# Reshaping a nanobody against a Puccinia striiformis hydrophobin

The nanobody covers a patch of strands and loops on a hydrophobin from the rust fungus Puccinia striiformis. Two phenylalanines and a valine offer nonpolar surface, while the loops supply serine, glutamine and threonine for hydrogen bonding.

Target sequence: MASIKIFSLFVAIALQGQAVLGQSCASKDFSQSVCGLVTFEGSKPVKFEVQLAEVDSSGQFSCDQQLTKMCCATDFKLGQTAKTQLVSVDLANFGTTCSTTTLKT

Starting nanobody: QVQLQESGGGLVQAGGSLRLSCAVSGSNPSFDVRGWYRQAPGKQREFVASISKTGTTDYRDSVKGRFTISRDNAKNTVYLQMNSLKPEDTAVYYCNAIYLDSRGYGPGQIYWGQGTQVTVSS

Backbone model:
Amino acid sequence: MASIKIFSLFVAIALQGQAVLGQSCASKDFSQSVCGLVTFEGSKPVKFEVQLAEVDSSGQFSCDQQLTKMCCATDFKLGQTAKTQLVSVDLANFGTTCSTTTLKT
Amino acid sequence: QVQLQESGGGLVQAGGSLRLSCAVSGSNPSFDVRGWYRQAPGKQREFVASISKTGTTDYRDSVKGRFTISRDNAKNTVYLQMNSLKPEDTAVYYCNAIYLDSRGYGPGQIYWGQGTQVTVSS
């Protein structure tokens, strides 16, 4: 019966593929994994919100489709509320304290 | 790797003008939003101006009528024309470029330049 061999191979390929495509906040200075949302009025960013992401054992995380993976500075103070919901943070943190360019693959 | 490079900063007397440029190297010319920000010593970085892919512009209230953001898609370059400069405009000016995700929600990627110093003497 060839089905058992095909199933085992399929599972191994899927797990291997997932590990290659993951993203993480592995930088020492930008180690907080967050899911961010920036709201625009016209071309101006006017609101920045973040939620702490759940990080797996390999350091990788995911965000809901409408949110953007970001890394925040290790010393950036996020309260406990950020663990369970989006919280507003000062817009000055957008692209500086929290950014997309510090993600590692 | 995408890199942004500002130029055109310098020392100018109050009432004078400067034109800042922000060129992009090594990348896709079709960003969704381009912007200018500034940071004075001891202050947080603040929004100055932005321009969307479709040409919508936005300005900080204190620079409206004095500053003009524009772009040249062929050169993949964004400009900030700064007229009637005041000492309070003294800051390091940074450009940025934003790709939105494919569904238009939030930034997919954000790039910043290194900054150019603008000093307006009284």
């Amino acid at each position: 019966m060839a089905s058992i061999k095909i199933f085992s191979l399929f599972v191994a390929i899927a797990l291997q593929g997932q590990a290659v495509l993951g993203q993480s906040c592995a930088s020492k200075d930008f180690s907080q994994s967050v899911c961010g949302l920036v709201t625009f009025e016209g071309s101006k960013p006017v609101k920045f919100e973040v939620q702490l992401a759940e990080v797996d054992s390999s350091g990788q995380f995911s965000c809901d489709q409408q949110l953007t993976k970001m890394c925040c500075a290790t010393d950036f103070k996020l309260g406990q509320t950020a663990k369970t919901q989006l919280v507003s943070v000062d817009l000055a943190n957008f692209g500086t304290t929290c950014s997309t360019t510090t993600l590692k693959t | 790797q995408v890199q942004l490079q500002e130029s055109g900063g310098g020392l100018v007397q109050a009432g004078g003008s400067l034109r800042l440029s922000c060129a992009v190297s090594g990348s896709n010319p079709s960003f969704d939003v381009r912007g200018w920000y500034r940071q004075a010593p001891g202050k947080q970085r603040e929004f100055v101006a932005s321009i969307s892919k479709t040409g919508t512009t936005d300005y900080r209230d204190s620079v409206k009528g004095r500053f003009t953001i524009s772009r040249d898609n062929a050169k993949n370059t964004v400009y900030l024309q700064m007229n009637s400069l005041k000492p309070e405009d003294t800051a390091v000016y940074y450009c940025n470029a934003i790709y939105l995700d494919s569904r238009g929600y939030g930034p997919g990627q954000i790039y910043w330049g290194q900054g150019t110093q603008v000093t307006v003497s009284s």

Nothing here is measured in an experiment; both structures and outcomes are computational predictions. Numbering runs sequentially along each chain, without an antibody scheme, and residues belong to the binder unless marked as the target's.

Initially, Ser50, Thr56 and Asp58 of CDR2 hydrogen-bond to target Ser43. CDR3 covers target Val38, Phe40 and Phe94 and reaches target Gln65, Gln66, Thr68 and Thr100.

## Trial 1: D58N+I98F+I110N

What happens when Asp58 loses its charge and two CDR3 isoleucines turn aromatic and polar? The design ranks worse than the start. Asp58 had bonded to target Ser43, and both isoleucines had rested on target Phe94. The variant cannot be placed reliably, so its contacts are unknown.

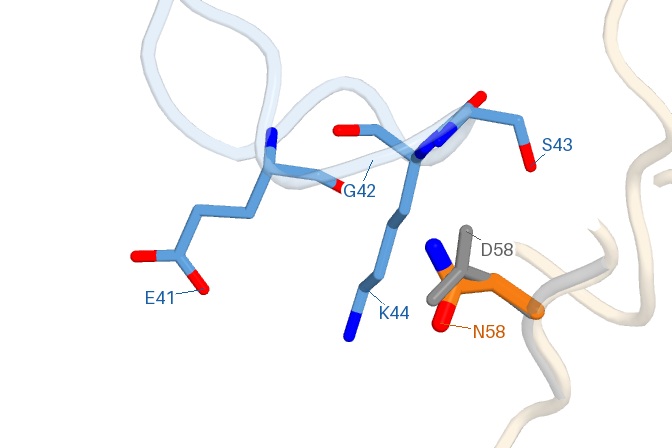
D58N overlaid on the earlier pose near target Ser43 and Lys44, with the old side chain gray, the new one orange and target residues blue. Throughout, dashed lines are the polar contacts of just the one model drawn; a bond that most other predictions lack is treated as absent in the text.

## Trial 2: D58Q+Y105N

How do neutral amides fare at these CDR2 and CDR3 positions? They rank worse, with no dependable pose. Losing an acid beside target Lys44 may matter, as may losing the Tyr105 ring that lay against target Gln66.

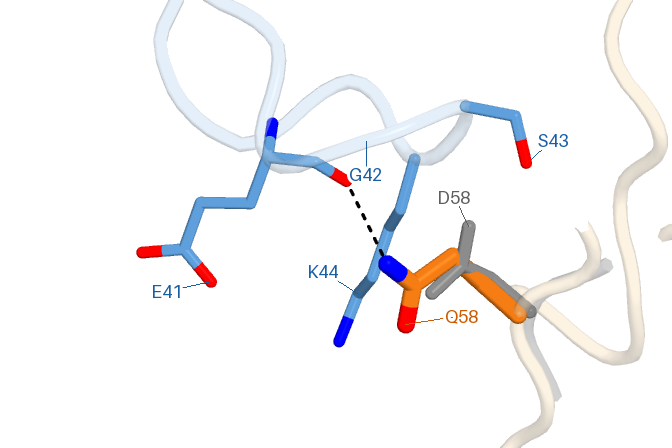
D58Q beside target Ser43 and Lys44.

## Trial 3: G106S+G108F

What if two CDR3 glycines acquire side chains? The variant ranks better and becomes the current lead. Where Gly106 only grazed the surface, Ser106 hydrogen-bonds to target Thr68 and the backbone of target Gln66. Phe108, like the glycine before it, makes only faint contact. That suggests the small hydroxyl suits this polar edge, although neither mutation is tested alone.

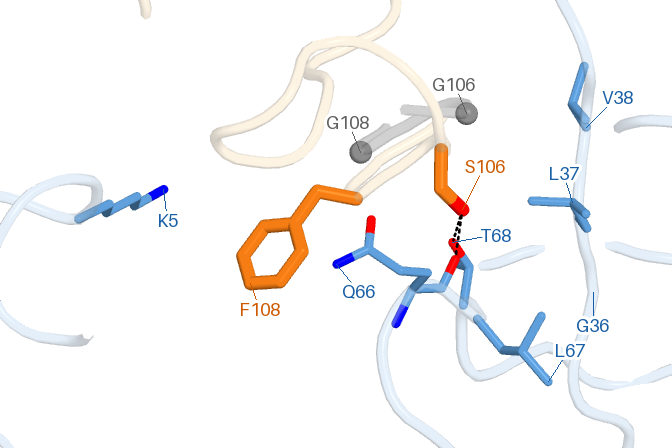
G106S+G108F with target Val38, Gln66 and Thr68.

## Trial 4: S52N+S106T+I110V

Do three conservative swaps change anything? The ranking stays about level, so none is kept. Asn52 gains packing against target Ser43 as Val33 loses it, and Thr106 lacks the serine's hydrogen bonds. Val110 adds contact with target Gly95 but drops the backbone bond to target Thr100. Gains and losses may cancel.

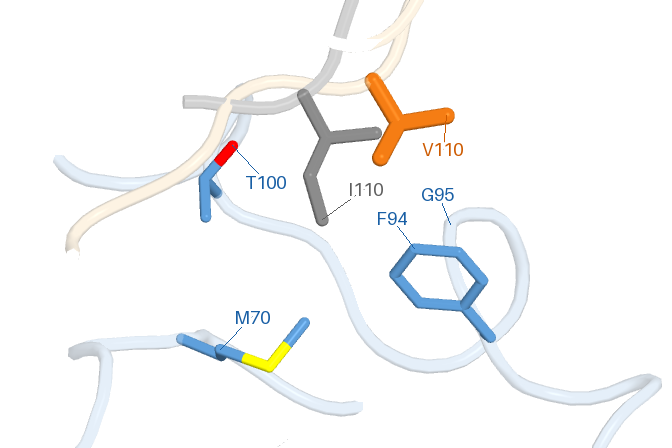
I110V near target Phe94, Gly95 and Thr100.

## Trial 5: R103L+I110H

What follows when CDR3 trades arginine for leucine and isoleucine for histidine? This pair ranks far worse than the current lead. Arg103 had only brushed the target, whereas Ile110 lay against target Phe94. A polar ring may fit poorly there, but the pose is too uncertain to tell.

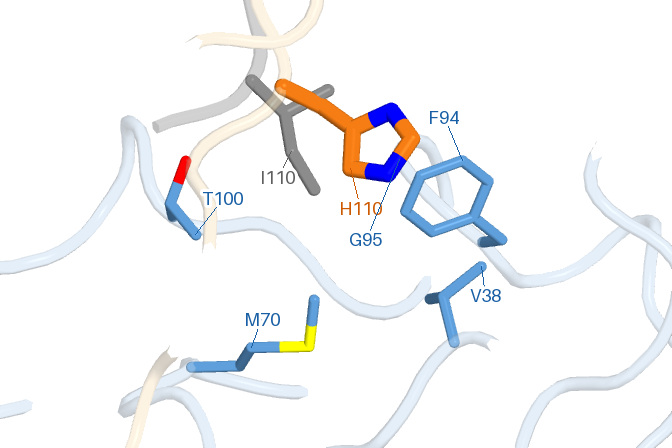
I110H overlaid on the earlier pose near target Phe94 and Thr100.

## Trial 6: F108Y+I110Y

How does CDR3 take two new tyrosines? It ranks worse with them, and no clear pose emerges. Position 108, in faint contact with target Thr68, gains only a hydroxyl. Position 110 gains a bulky ring, which might crowd target Phe94.

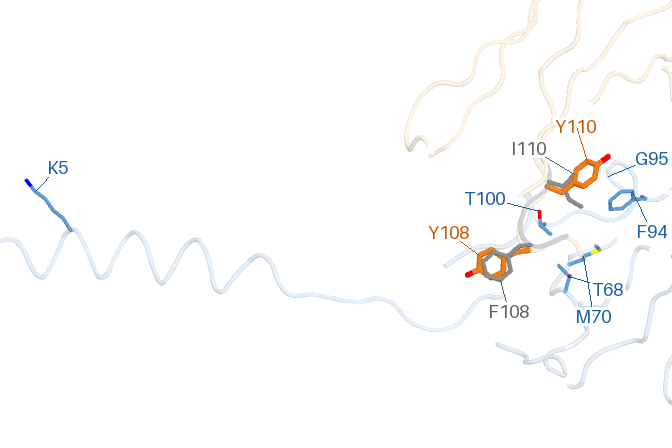
F108Y+I110Y with target Thr68, Phe94 and Thr100.

## Trial 7: S50Q+R103H

What about a longer side chain at 50 and a shorter one at 103? The result ranks far worse. Ser50 had bonded to both the side chain and backbone of target Ser43, a close fit that glutamine probably cannot copy. No trustworthy pose is available to confirm this.

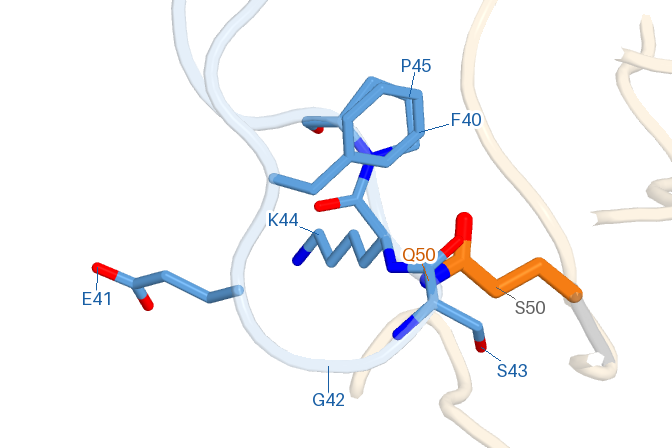
S50Q overlaid on the earlier pose near target Ser43, Lys44 and Pro45.

## Trial 8: D58V+I98L+S102T

Where does a nonpolar residue at 58, with two mild CDR3 changes, leave the design? It ranks far worse, its placement unresolved. Valine cannot make the side-chain hydrogen bonds of Asp58 to target Ser43, a plausible cause. Ser102 had no stable contact, but Ile98 touched both target phenylalanines, so blame remains uncertain.

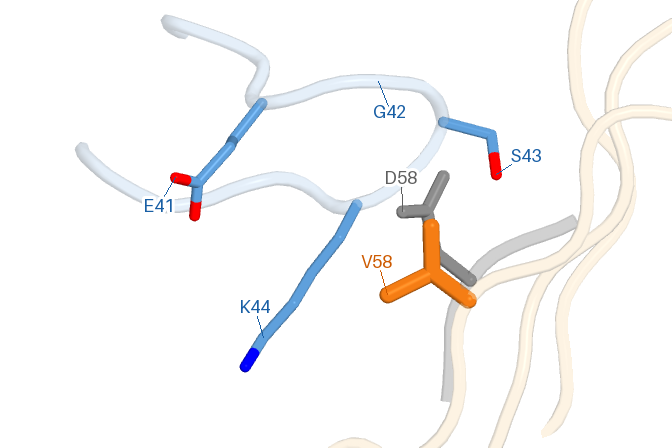
D58V beside target Ser43 and Lys44.

## Trial 9: S50D+D101E

What if Ser50 turns acidic and Asp101 lengthens? The variant ranks far worse and has no reliable pose. Asp101 had no lasting contact, so suspicion falls on position 50, where a charge pressed against target Ser43 could be costly to bury.

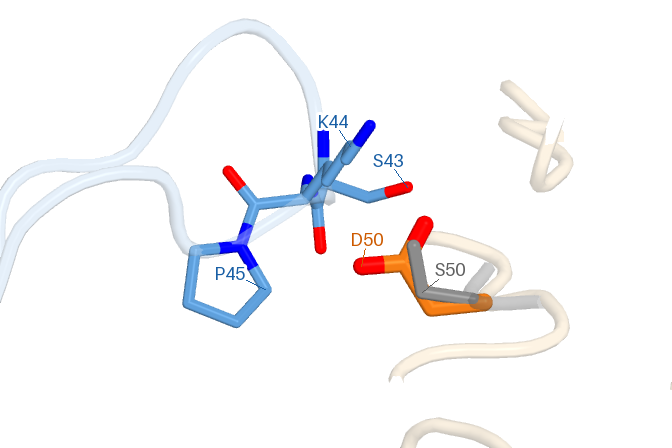
S50D overlaid on the earlier pose near target Ser43 and Lys44.

## Trial 10: S52Q+P107T

How do glutamine in CDR2 and threonine in place of the CDR3 proline perform? Together they rank far worse. Ser52 and Pro107 had only skimmed target Ser43 and Thr68, respectively, and the new pose is uncertain, so contacts do not explain the drop.

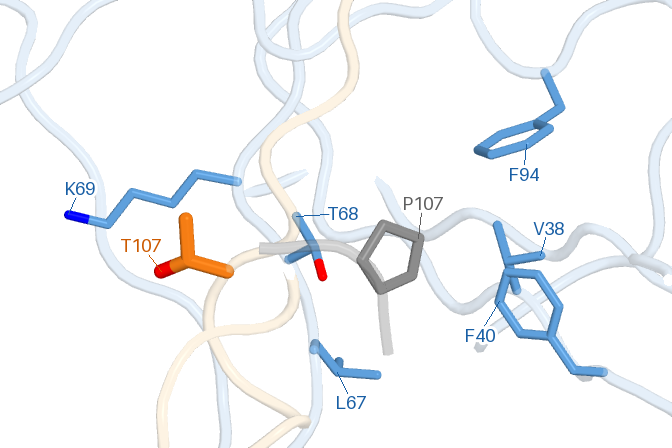
P107T overlaid on the earlier pose near target Val38 and Thr68.

## Trial 11: D101P+Y105N

Does it matter if proline and asparagine enter the middle of CDR3? The design ranks worse and cannot be positioned with confidence. Neither original residue holds the target steadily in the current lead, so an altered loop shape is one possible reason.

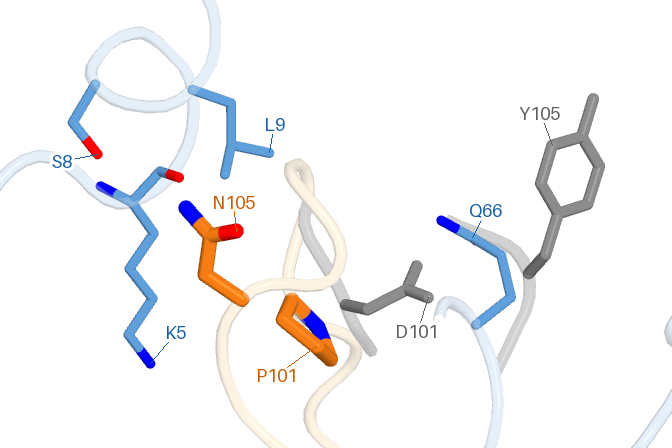
D101P+Y105N overlaid on the earlier pose with target Lys5, Ser8, Leu9 and Gln66.

## Trial 12: N28I+P107V+I110D

What comes of isoleucine in CDR1, valine at 107 and an acid at 110? This combination ranks far better and becomes the current lead.

The pose shifts. Asp110 keeps the contact with target Phe94 and the backbone bond to target Thr100, while adding hydrogen bonds to target Ser99 and Thr100. A short carboxylate seems well matched to these hydroxyl-bearing residues. Val107 settles against target Thr68 and bonds to it through its backbone, which now has the NH that proline lacks. Framework Trp112 trades its bond to target Gly95 for packing on target Phe94. Ile28 makes no steady contact, but all three mutations carry forward, their separate contributions unknown.

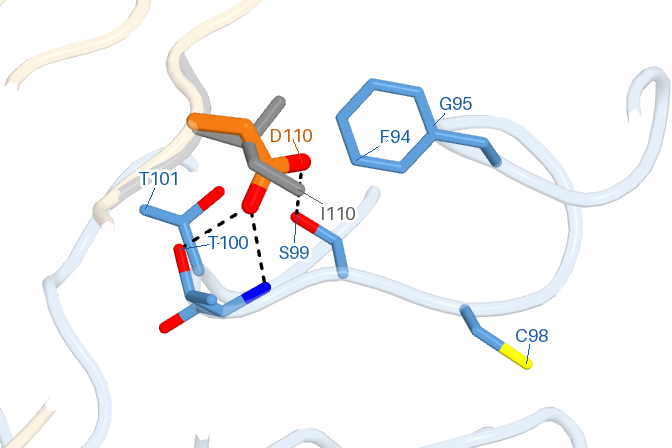
I110D with target Phe94, Ser99 and Thr100, the old binder overlaid on the new pose.

## Trial 13: V33T+Q109M

What if CDR1 gains a hydroxyl while CDR3 loses an amide? The pair ranks far worse. Thr33 lies against target Ser43 as valine did, and Met109 grazes target Thr100 as glutamine did. Such similar contacts leave the result unexplained.

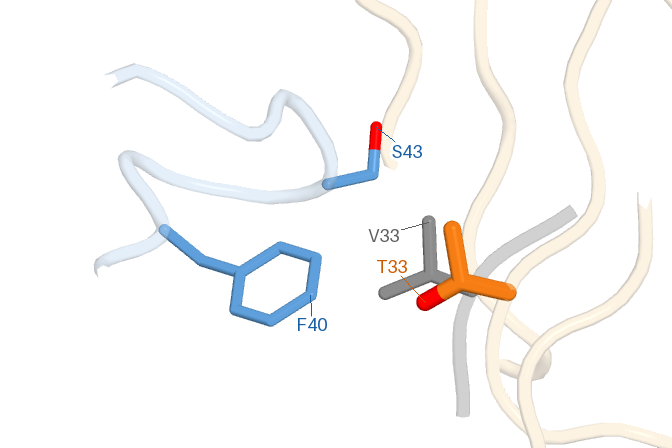
V33T with target Phe40 and Ser43.

## Trial 14: D58L+S106G

How does the design respond to leucine at 58 and glycine restored at 106? It ranks far worse, without a settled pose. Ser106 is only lightly engaged in the current lead, whereas Asp58 bonds to target Ser43 and the backbone of target Lys44. Losing that network is the likelier cause.

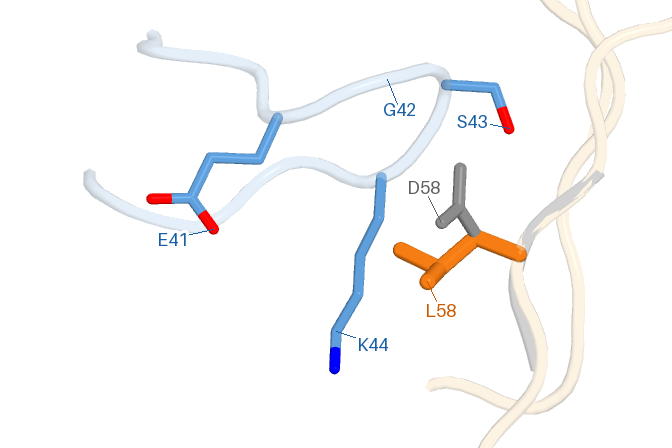
D58L overlaid on the earlier pose near target Ser43 and Lys44.

## Trial 15: I51R+S52D+Y111K

What do three new charges do? They rank far worse, and the modelled placement is unreliable. Ile51 and Ser52 had only brushed target Ser43, as Tyr111 had target Thr101. The charges might disturb the nanobody's own structure, but the contacts give no answer.

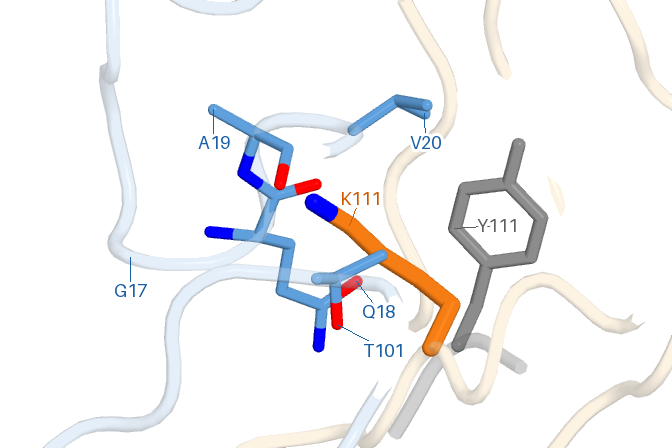
Y111K overlaid on the earlier pose near target Gln18 and Thr101.

## Trial 16: Y105P+V107I

How does proline at 105 combine with a slightly larger residue at 107? The variant ranks worse. Pro105 scarcely reaches target Gln66. Ile107 leans on that glutamine, giving up valine's packing and backbone bond at target Thr68, which may account for the decline.

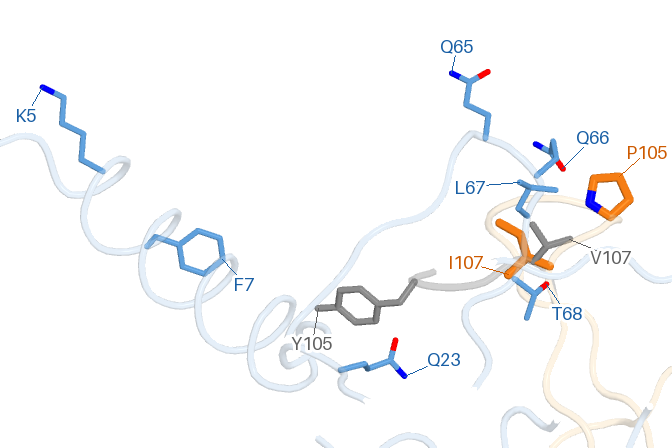
Y105P+V107I with target Gln66 and Thr68.

## Trial 17: G104N+Y105P

And the same proline with asparagine at 104? This version ranks better and becomes the current lead. Unlike the uninvolved glycine, Asn104 hydrogen-bonds to the backbone of target Gln65. The backbone bond to target Thr68 passes from Val107 to Ser106. Pro105 has no steady contact, and its two appearances suggest that the accompanying mutation matters.

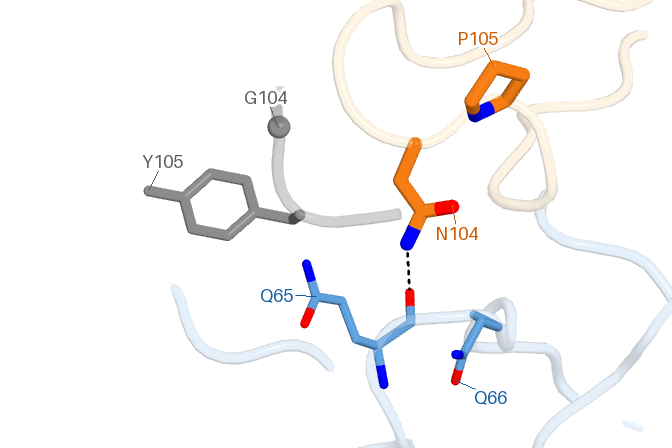
G104N+Y105P with target Gln65 and Gln66, the old binder overlaid on the new pose.

## Trial 18: K53S+T54G+I98L

What results from trimming two CDR2 residues and moving the branch at 98? The design ranks better, and all three mutations join the current lead. Positions 53 and 54 make no stable contact before or after. Leu98 keeps target Phe40 but leaves target Phe94, and Val107 gains packing on target Gln66. Val33 loses its packing on target Ser43, and the bonds from Asn104 to target Gln65 and Asp110 to target Ser99 disappear. These changes do not readily explain the gain.

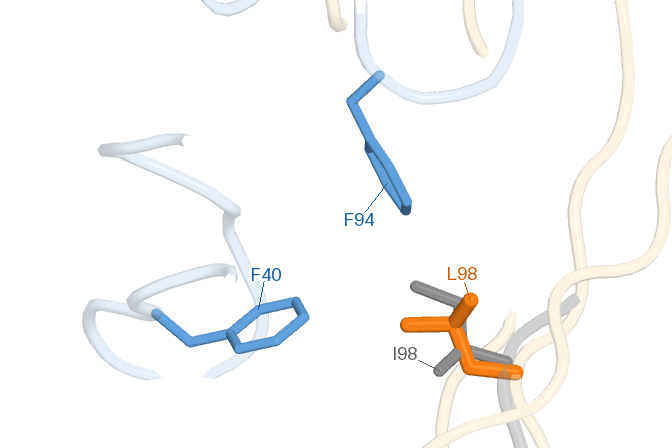
I98L with target Phe40 and Phe94.

## Trial 19: N104I+F108S

What if 104 turns nonpolar and 108 small and polar? The variant ranks worse and is set aside. In the current lead, Phe108 now nestles against target Val38, Thr68, Met70 and Phe94, packing that serine cannot supply. Ile104 touches target Gln66 without asparagine's hydrogen bond, and Ser106 loses bonds to target Gln66 and Thr68. New packing by Thr56, Leu98 and Leu100 apparently does not compensate.

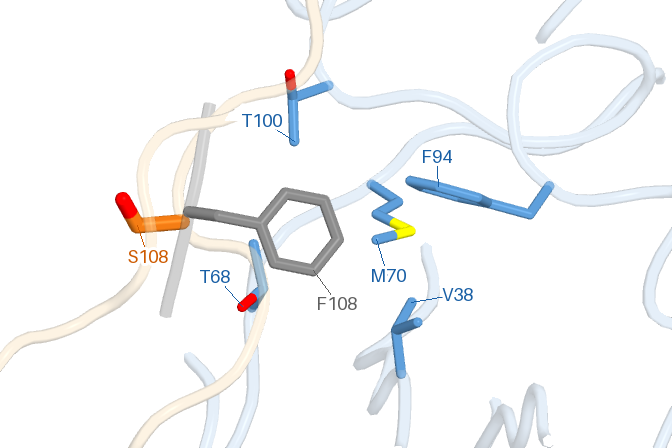
F108S with target Val38, Thr68, Met70 and Phe94.

## What this target wants from a binder

The best design overall comes from trial 18 and carries N28I+K53S+T54G+I98L+G104N+Y105P+G106S+P107V+G108F+I110D. It ranks far better than the start, and its interface is predicted with confidence.

Final sequence: QVQLQESGGGLVQAGGSLRLSCAVSGSIPSFDVRGWYRQAPGKQREFVASISSGGTTDYRDSVKGRFTISRDNAKNTVYLQMNSLKPEDTAVYYCNALYLDSRNPSVFQDYWGQGTQVTVSS

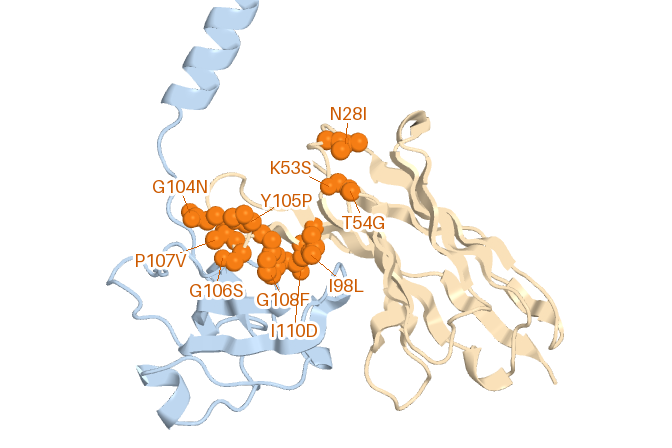
The final complex, with the target pale blue, the binder pale orange and side chains that differ from the start as orange spheres.

The predictions favor short polar residues around target Ser43: Ser50 and Asp58, supported by the backbone of Thr56. Over the nonpolar patch, they favor an aliphatic residue at 98 against target Phe40 and an aromatic Phe108 against target Val38, Met70 and Phe94. Along the polar edges, they favor Asn104 and Ser106 near target Gln65, Gln66 and Thr68, and Asp110 at target Ser99 and Thr100. Framework Gln44, Arg45, Phe47 and Trp112 complete the packing.

The predictions disfavor designs that replace Asp58, enlarge or charge Ser50, put a ring at 110, or shrink Phe108 once it is engaged. Every trial changes several residues, so these preferences are inferred from combinations.